The target is a bacterial DUF3052 domain-containing protein, or possibly one domain of it.

Target sequence: MTSGYSGTPLAKKLGYKPAMRAAVLGAPNDYKNWLEPLPDGVEFGVDDPELVHIFATERAVLETAMTHWRGALRSDGMVWVSWPKKASKVPTDITEDVIREVCLPLGFVDVKVCAVSNVWSGLKLVVRKELR

Starting design, an 87-residue helical minibinder: NVVERLLRLLDIILRLFNIMMNSGEAKPEFHAKVRELTRVARASGVRNHIRHVEFISDAIYRYENLGEIEALDDLFDSLAEFKEMLQ

The two are predicted to dock like this:
């Protein structure tokens, strides 16, 4: 697993905070293990999440998920989209360009990347400031 | 070959980054190589090249001008993910 340069846990790199409301779609079974140590009180699968993390290999799944979360996410919330790295050889029709093609028209802007794991890249998206 | 040149610059930048972090001293060569990476990426006209150098530039700004220590993690990830995208 990739951690931050200074040893920062993945959960902190992704922006998990105490008592945060989160939703996860399509994550590998090990995802919550990767997050340890997780801040206290983080809840998964609850209404009005502040952080959504979507793991996708198919464009259509990404389109459906991002359309849903554009409406359901708090205006100050964040969405991480993760897709397979080329070197992982996991089949996918998602590229960084595809993520932008799907997400920018919905009103998102990409703000940073994360090396989530050996298999998964991550792109952080937030609702454009003028739409909040 | 633009991709090969970008990869070579990224390798140099990552080595300079590691040297700076281990020594605690600024390396003017690091910033010079990032400027060269940015110039090559922008001249390529490829959106993904340009976006990645913007992520790198933003992380440097956050660290050096805003004092955000966590931006070093973002800087490293931005360099590493750019390299991943080019390979």
């Amino acid at each position: 697993m990739t951690s931050g340069y200074s040893g920062t846990p993945l959960a902190k790199k992704l922006g998990y905070k105490p008592a945060m409301r989160a939703a996860v779609l399509g994550a590998p079974n090990d995802y919550k293990n990767w997050l340890e140590p997780l801040p206290d009180g983080v809840e998964f699968g609850v209404d009005d999440p502040e952080l959504v993390h979507i793991f996708a290999t198919e464009r259509a799944v990404l389109e459906t998920a991002m359309t849903h979360w554009r409406g359901a996410l708090r205006s100050d919330g964040m969405v991480w989209v993760s897709w397979p790295k080329k070197a992982s050889k996991v089949p996918t029709d998602i590229t960084e360009d595809v993520i932008r093609e799907v997400c920018l028209p919905l009103g998102f802007v990409d703000v940073k990347v994360c090396a989530v794991s050996n298999v998964w890249s991550g792109l952080k998206l937030v609702v454009r400031k003028e739409l909040r | 070959n633009v991709v090969e040149r970008l990869l070579r610059l990224l390798d140099i930048i990552l080595r300079l980054f590691n040297i700076m972090m281990n020594s605690g001293e600024a390396k003017p060569e690091f910033h010079a190589k990032v400027r060269e990476l940015t110039r090559v990426a922008r001249a390529s006209g490829v959106r993904n090249h340009i976006r990645h150098v913007e992520f790198i530039s933003d992380a440097i700004y956050r660290y050096e001008n805003l004092g955000e220590i966590e931006a070093l993690d973002d800087l490293f990830d931005s360099l590493a993910e750019f390299k991943e995208m080019l390979q």

The site on the target takes in a strand running from Asp110 to Ala115, along with Ser121 and Leu123. Around them lie a loop bearing Tyr5, Ser6 and Thr8, the stretch from Lys85 to Ala87, and the helical residues Lys13, Glu96, Asp97 and Arg100.

Every structure and binding effect described here is computed, not measured. Each mutant is compared with the parent, meaning the best design so far, and a swap is carried forward only where stated.

Q: Glu84, in the binder's fourth helix, rests against target Lys85 and hydrogen-bonds to the backbone of Lys86. What does E84D do to complex formation?

A: Complex formation is predicted to be favoured, and this mutant becomes the parent. Asp84 forms a salt bridge with Lys85 in place of the old contacts. The shorter side chain probably positions its charge better.

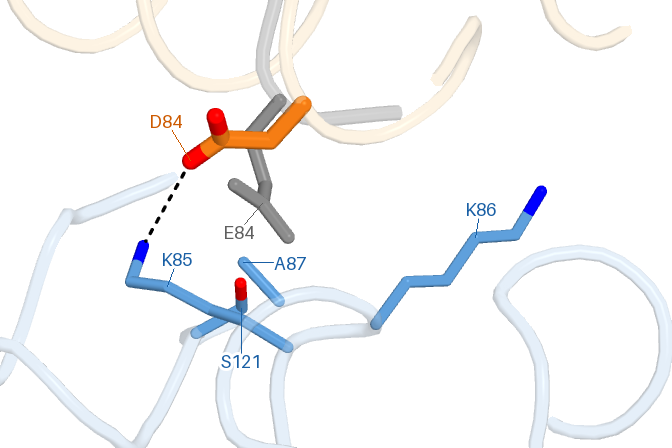
E84D, with the old side chain in gray, the new one in orange, and target Lys85, Lys86, Ala87 and Ser121 in blue. Each close-up shows one of several predicted models, with close polar atoms joined by dashes; the text counts only contacts that most of the models share.

Q: Ser57, in the binder's third helix, has no lasting contact with the target. If S57Q were the only difference from the parent, would binding remain the same?

A: Yes, it is predicted to stay about the same. Gln57 finds no steady partner either, which likely explains the result.

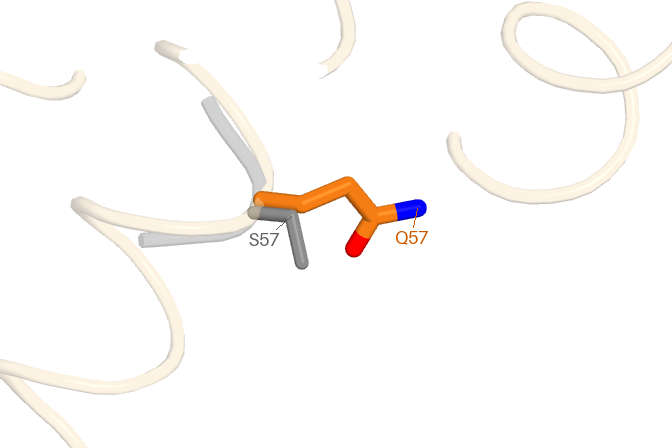
S57Q, with no target residue near enough to draw.

Q: Binder Met85, in the fourth helix, only grazes target Glu96. What does M85I do to affinity?

A: It leaves predicted affinity about unchanged. Ile85 makes a backbone hydrogen bond to target Lys86, while binder Asp77 stops packing against target Ala115. These changes may be minor, or may cancel.

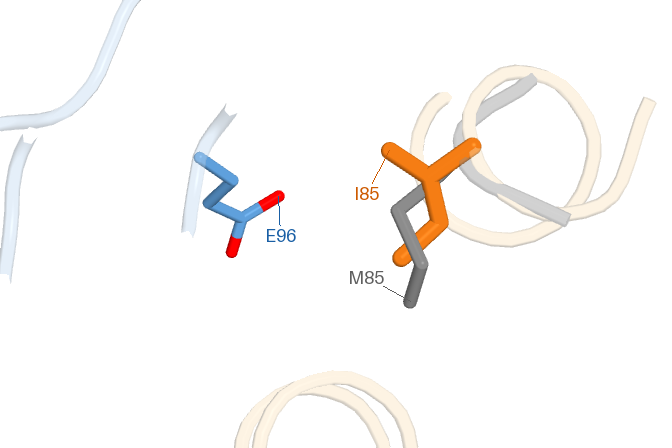
M85I beside target Glu96.

Q: Binder Asp73, in the fourth helix, touches target Gly4 and Lys13 and hydrogen-bonds to Ser6, Thr8 and the backbone of Tyr5 and Ser6. Imagine a mutant differing only by D73L. How would its affinity compare?

A: Predicted affinity is far lower than the parent's. Leu73 lies against Tyr5 and Thr8, but its hydrocarbon side chain cannot hydrogen-bond, probably leaving the loop's polar groups unsatisfied.

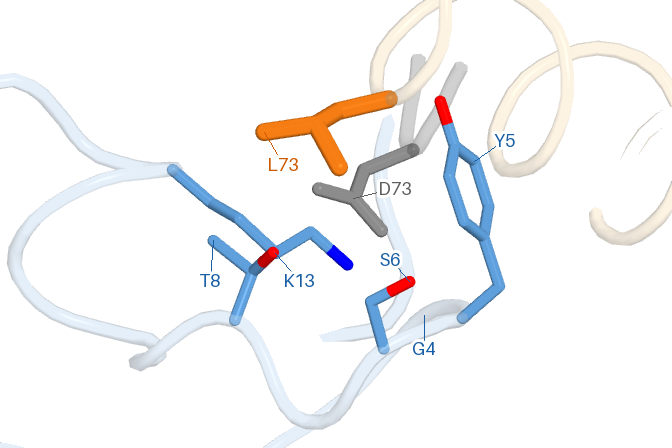
D73L with target Gly4, Tyr5, Ser6, Thr8 and Lys13.

Q: Binder Phe76, in the fourth helix, sits against target Tyr5. What outcome do you predict for complex formation with F76Y?

A: It is predicted to be essentially unaffected. Tyr76 keeps the Tyr5 contact, and its hydroxyl appears to add little.

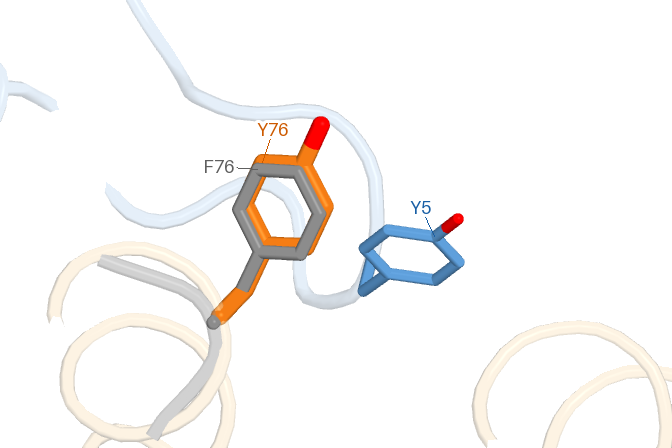
F76Y beside target Tyr5.

Q: Binder Asp74, in the fourth helix, lies against target Lys112 and forms a salt bridge with it. Would binding remain the same with D74N alone?

A: No, it is predicted to decrease. Asn74 only brushes target Lys112 and Val113. The amide is similar in size but neutral, so the lost charge pairing is the likely cause.

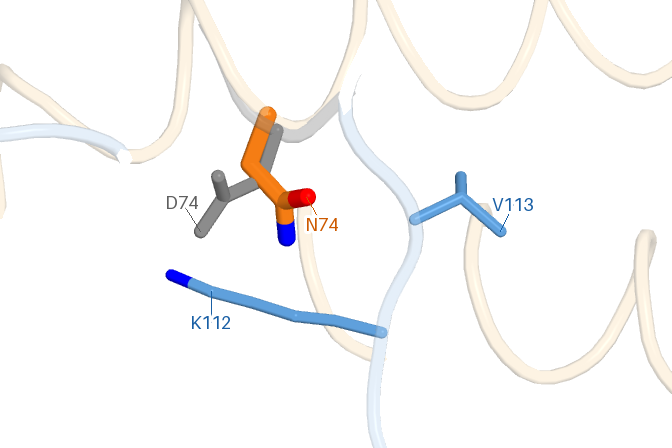
D74N with target Lys112 and Val113.

Q: Binder Asp73 hydrogen-bonds along the target's Tyr5 to Thr8 loop. What does D73Q do to affinity?

A: It lowers predicted affinity sharply. Gln73 still bonds to target Ser6 and Thr8 but loses the loop's backbone, and binder Asp77 loses its hold on target Ala115. A longer, neutral side chain seems a poor fit despite being polar.

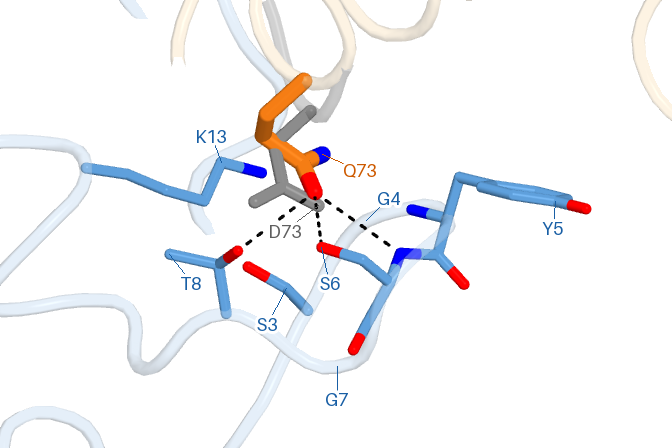
D73Q with target Ser3 through Thr8 and Lys13.

Q: Binder Asp77, in the fourth helix, forms a salt bridge with target Lys13, touches Cys114 and Ala115, and hydrogen-bonds to the Ala115 backbone. How would the affinity of a D77Q mutant compare?

A: It is computed to be far lower than the parent's. Gln77 keeps the backbone bond and touches Lys13 and Cys114, but the salt bridge is gone. Binder Asp73 also loses its bond to the target's Ser6 backbone. Lost charge and added length may both contribute.

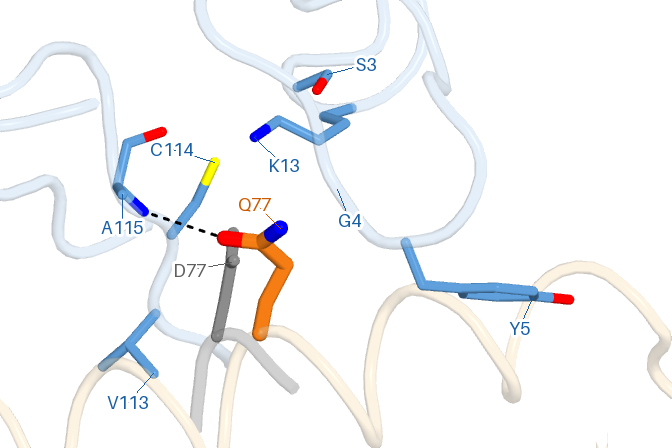
D77Q among target residues including Lys13, Cys114 and Ala115.

Q: Binder Met85 makes only glancing contact with target Glu96. How does M85S affect complex formation?

A: Complex formation is predicted to be favoured, and this mutant becomes the parent, keeping E84D. Ser85 makes a backbone hydrogen bond to target Lys86, but Ile85 did so without benefit, so that bond alone is no explanation. A small polar residue may simply suit this end of the helix.

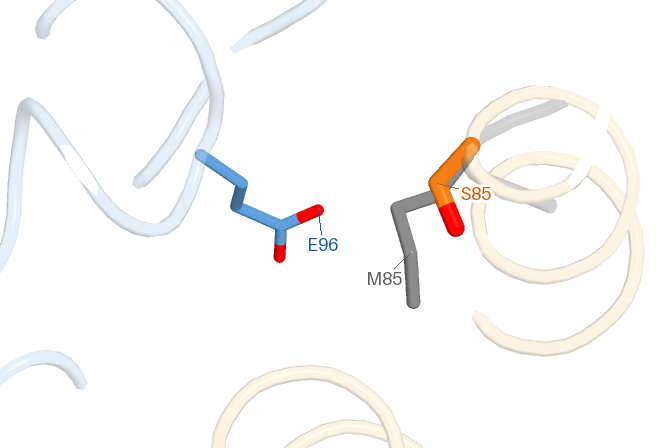
M85S beside target Glu96.

Q: Binder Phe76 leans on target Tyr5. If F76D were the only swap, would binding remain the same?

A: Yes, roughly, according to the prediction. Asp76 still touches Tyr5, and binder Asn18 gains a hydrogen bond to it. An aromatic ring appears dispensable here.

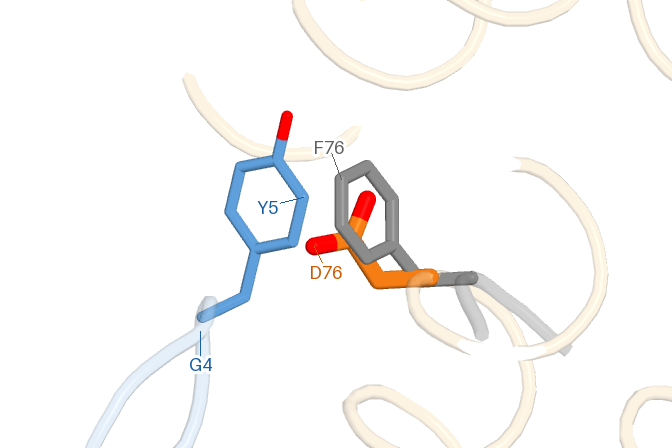
F76D with target Gly4 and Tyr5.

Q: In this parent, binder Asp73 touches target Gly4 and hydrogen-bonds to Tyr5, Ser6 and Thr8. What does D73K do to affinity?

A: It greatly lowers predicted affinity. The mutant cannot be placed reliably on the target, so its contacts are unknown. Plausibly, a long positive side chain cannot accept the loop's hydrogen bonds and is repelled by target Lys13.

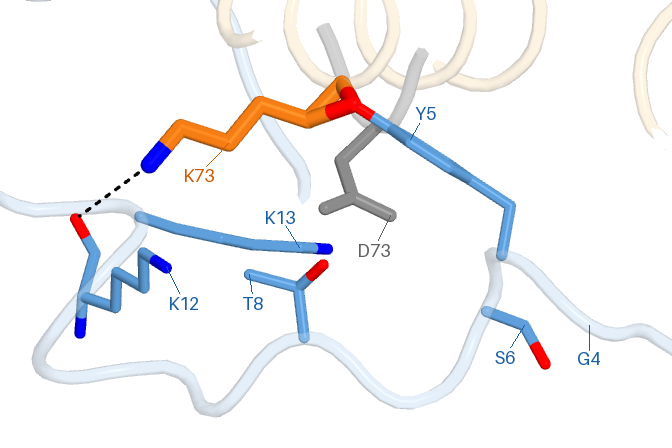
D73K with target Gly4, Tyr5, Ser6, Thr8, Lys12 and Lys13.

Q: Phe17, in the binder's first helix, contacts target Tyr5. Imagine a mutant differing only by F17Y. How would its affinity compare?

A: Predicted affinity is comparable to the parent's. Tyr17 meets Tyr5 too, and although some contacts shift elsewhere, either ring seems to serve.

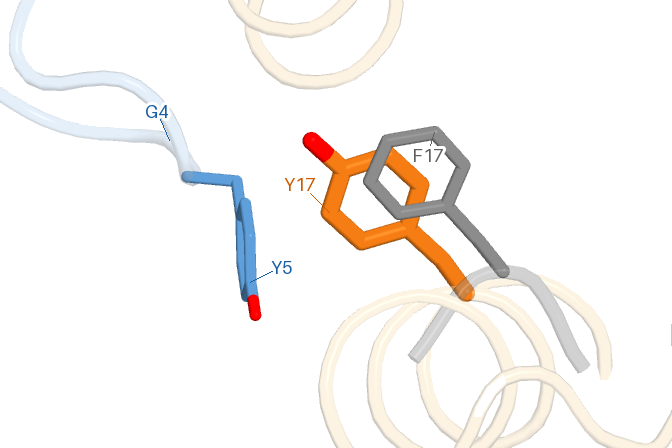
F17Y with target Gly4 and Tyr5.

Q: Binder Phe55, in the third helix, lies across target Asp110, Val111, Lys112, Val113 and Leu123. What do you predict for complex formation with F55I?

A: It is predicted to be strongly disfavoured. Ile55 reaches Val111 through Val113 but misses Asp110 and Leu123, and binder His52 loses contact with Val113. The smaller, branched side chain probably cannot cover the strand surface as a flat ring does.

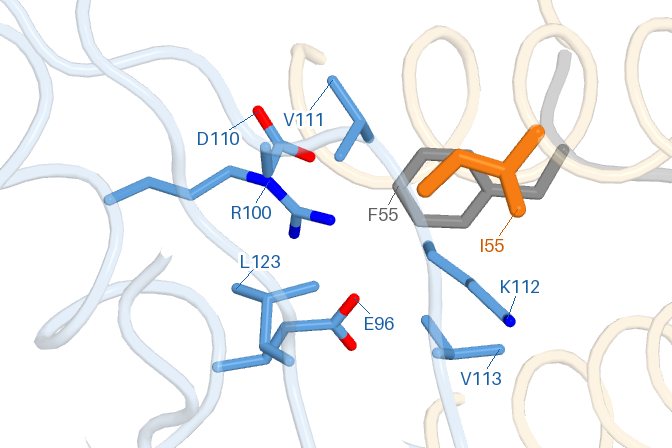
F55I among target residues including Asp110 through Val113 and Leu123.

Q: Binder His52, in the third helix, hydrogen-bonds to target Glu96 and touches both it and Val113. With H52F as the only difference, would binding remain the same?

A: No, it is predicted to increase, and H52F joins E84D and M85S in the parent. Phe52 gives up the hydrogen bond but keeps both neighbours, and a nonpolar ring may suit Val113 better. Binder Asp84 also trades its salt bridge with target Lys85 for packing against it and a bond to the Lys86 backbone.

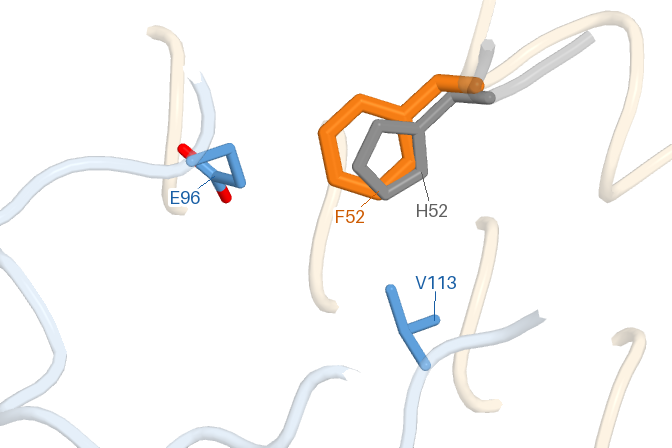
H52F with target Glu96 and Val113.

Q: Binder Asn18, in the first helix, just skims target Tyr5. What does N18D do to affinity?

A: It leaves computed affinity much as it was. Asp18 is similarly peripheral, and its charge has no apparent partner.

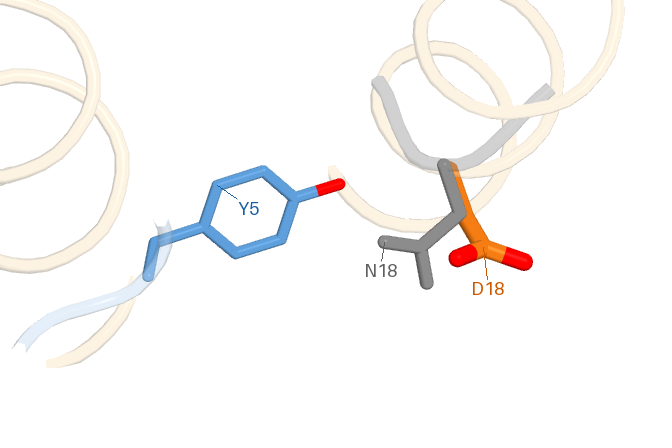
N18D beside target Tyr5.

Q: Binder Arg47, in the third helix, rests against target Arg100. How would affinity compare in a mutant differing only by R47N?

A: It is expected to be roughly unchanged. Asn47 scarcely reaches target Asp97 and Arg100, suggesting that the contact between the two arginines is worth little.

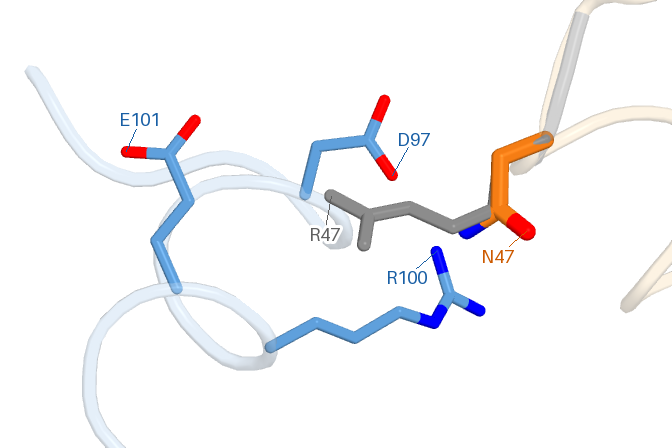
R47N with target Asp97, Arg100 and Glu101.

Q: Binder Met21, in the first helix, touches target Tyr5. What is the outcome of M21I for complex formation?

A: The swap is predicted to leave it about the same. Ile21 keeps the contact, and binder Asn18 gains a hydrogen bond to Tyr5. Either nonpolar side chain seems adequate.

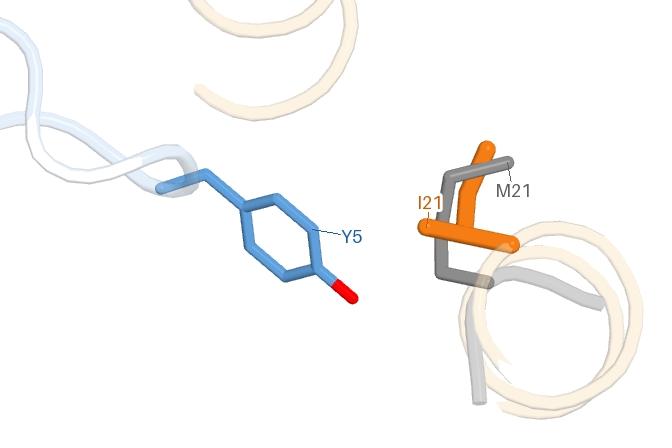
M21I beside target Tyr5.

Q: Binder Asp73 now hydrogen-bonds to target Ser6, including its backbone, and to Thr8. If D73S were the only difference, would binding remain the same?

A: No, it is predicted to fall steeply, and no trustworthy bound arrangement emerges. Serine lacks the charge and is probably too short to span the loop's hydrogen-bond donors.

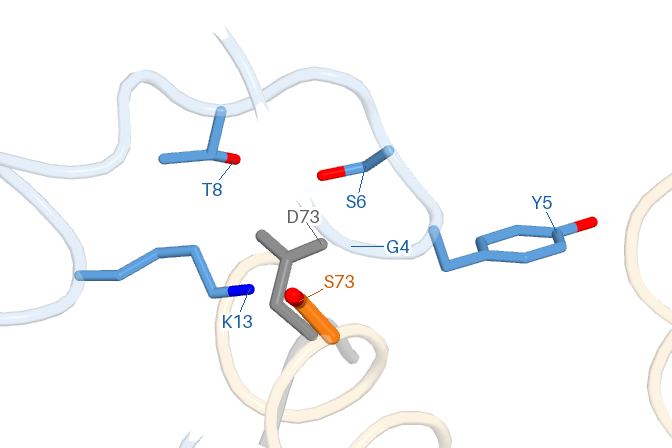
D73S laid onto the parent's pose, with target Gly4, Tyr5, Ser6, Thr8 and Lys13.

The best design overall carries E84D, M85S and H52F. It is predicted to bind far better than the start, and its interface is modelled with confidence.

Final sequence: NVVERLLRLLDIILRLFNIMMNSGEAKPEFHAKVRELTRVARASGVRNHIRFVEFISDAIYRYENLGEIEALDDLFDSLAEFKDSLQ

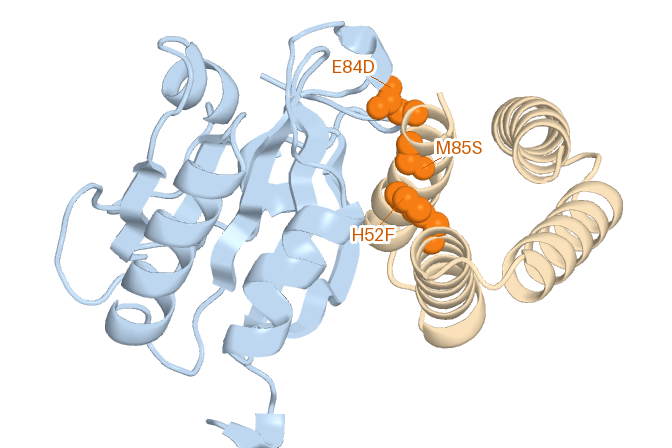
The final complex, with the target in pale blue, the binder in pale orange, and side chains that differ from the start as orange spheres.

Against this target, the predictions favour short acidic side chains along the binder's fourth helix. Asp73 hydrogen-bonds to target Ser6 and Thr8, while binder Asp74 and Asp77 pair with target Lys112 and Lys13, respectively. Aspartate is also preferred to glutamate at binder position 84, beside target Lys85 and Lys86, and serine to methionine or isoleucine at binder position 85.

On the third helix, they favour phenylalanine at position 55, over the target's strands, and at position 52, against target Glu96 and Val113. Binder Arg51 and Glu81 form modelled salt bridges with target Asp110 and Lys85, though no mutant tests them.

The swaps to avoid are those that replace the aspartate at binder position 73, neutralise 74 or 77, or trade the ring at 55 for isoleucine. Binder positions 17, 18, 21 and 76, around target Tyr5, tolerate the swaps tried without predicted gain, as do 47 and 57.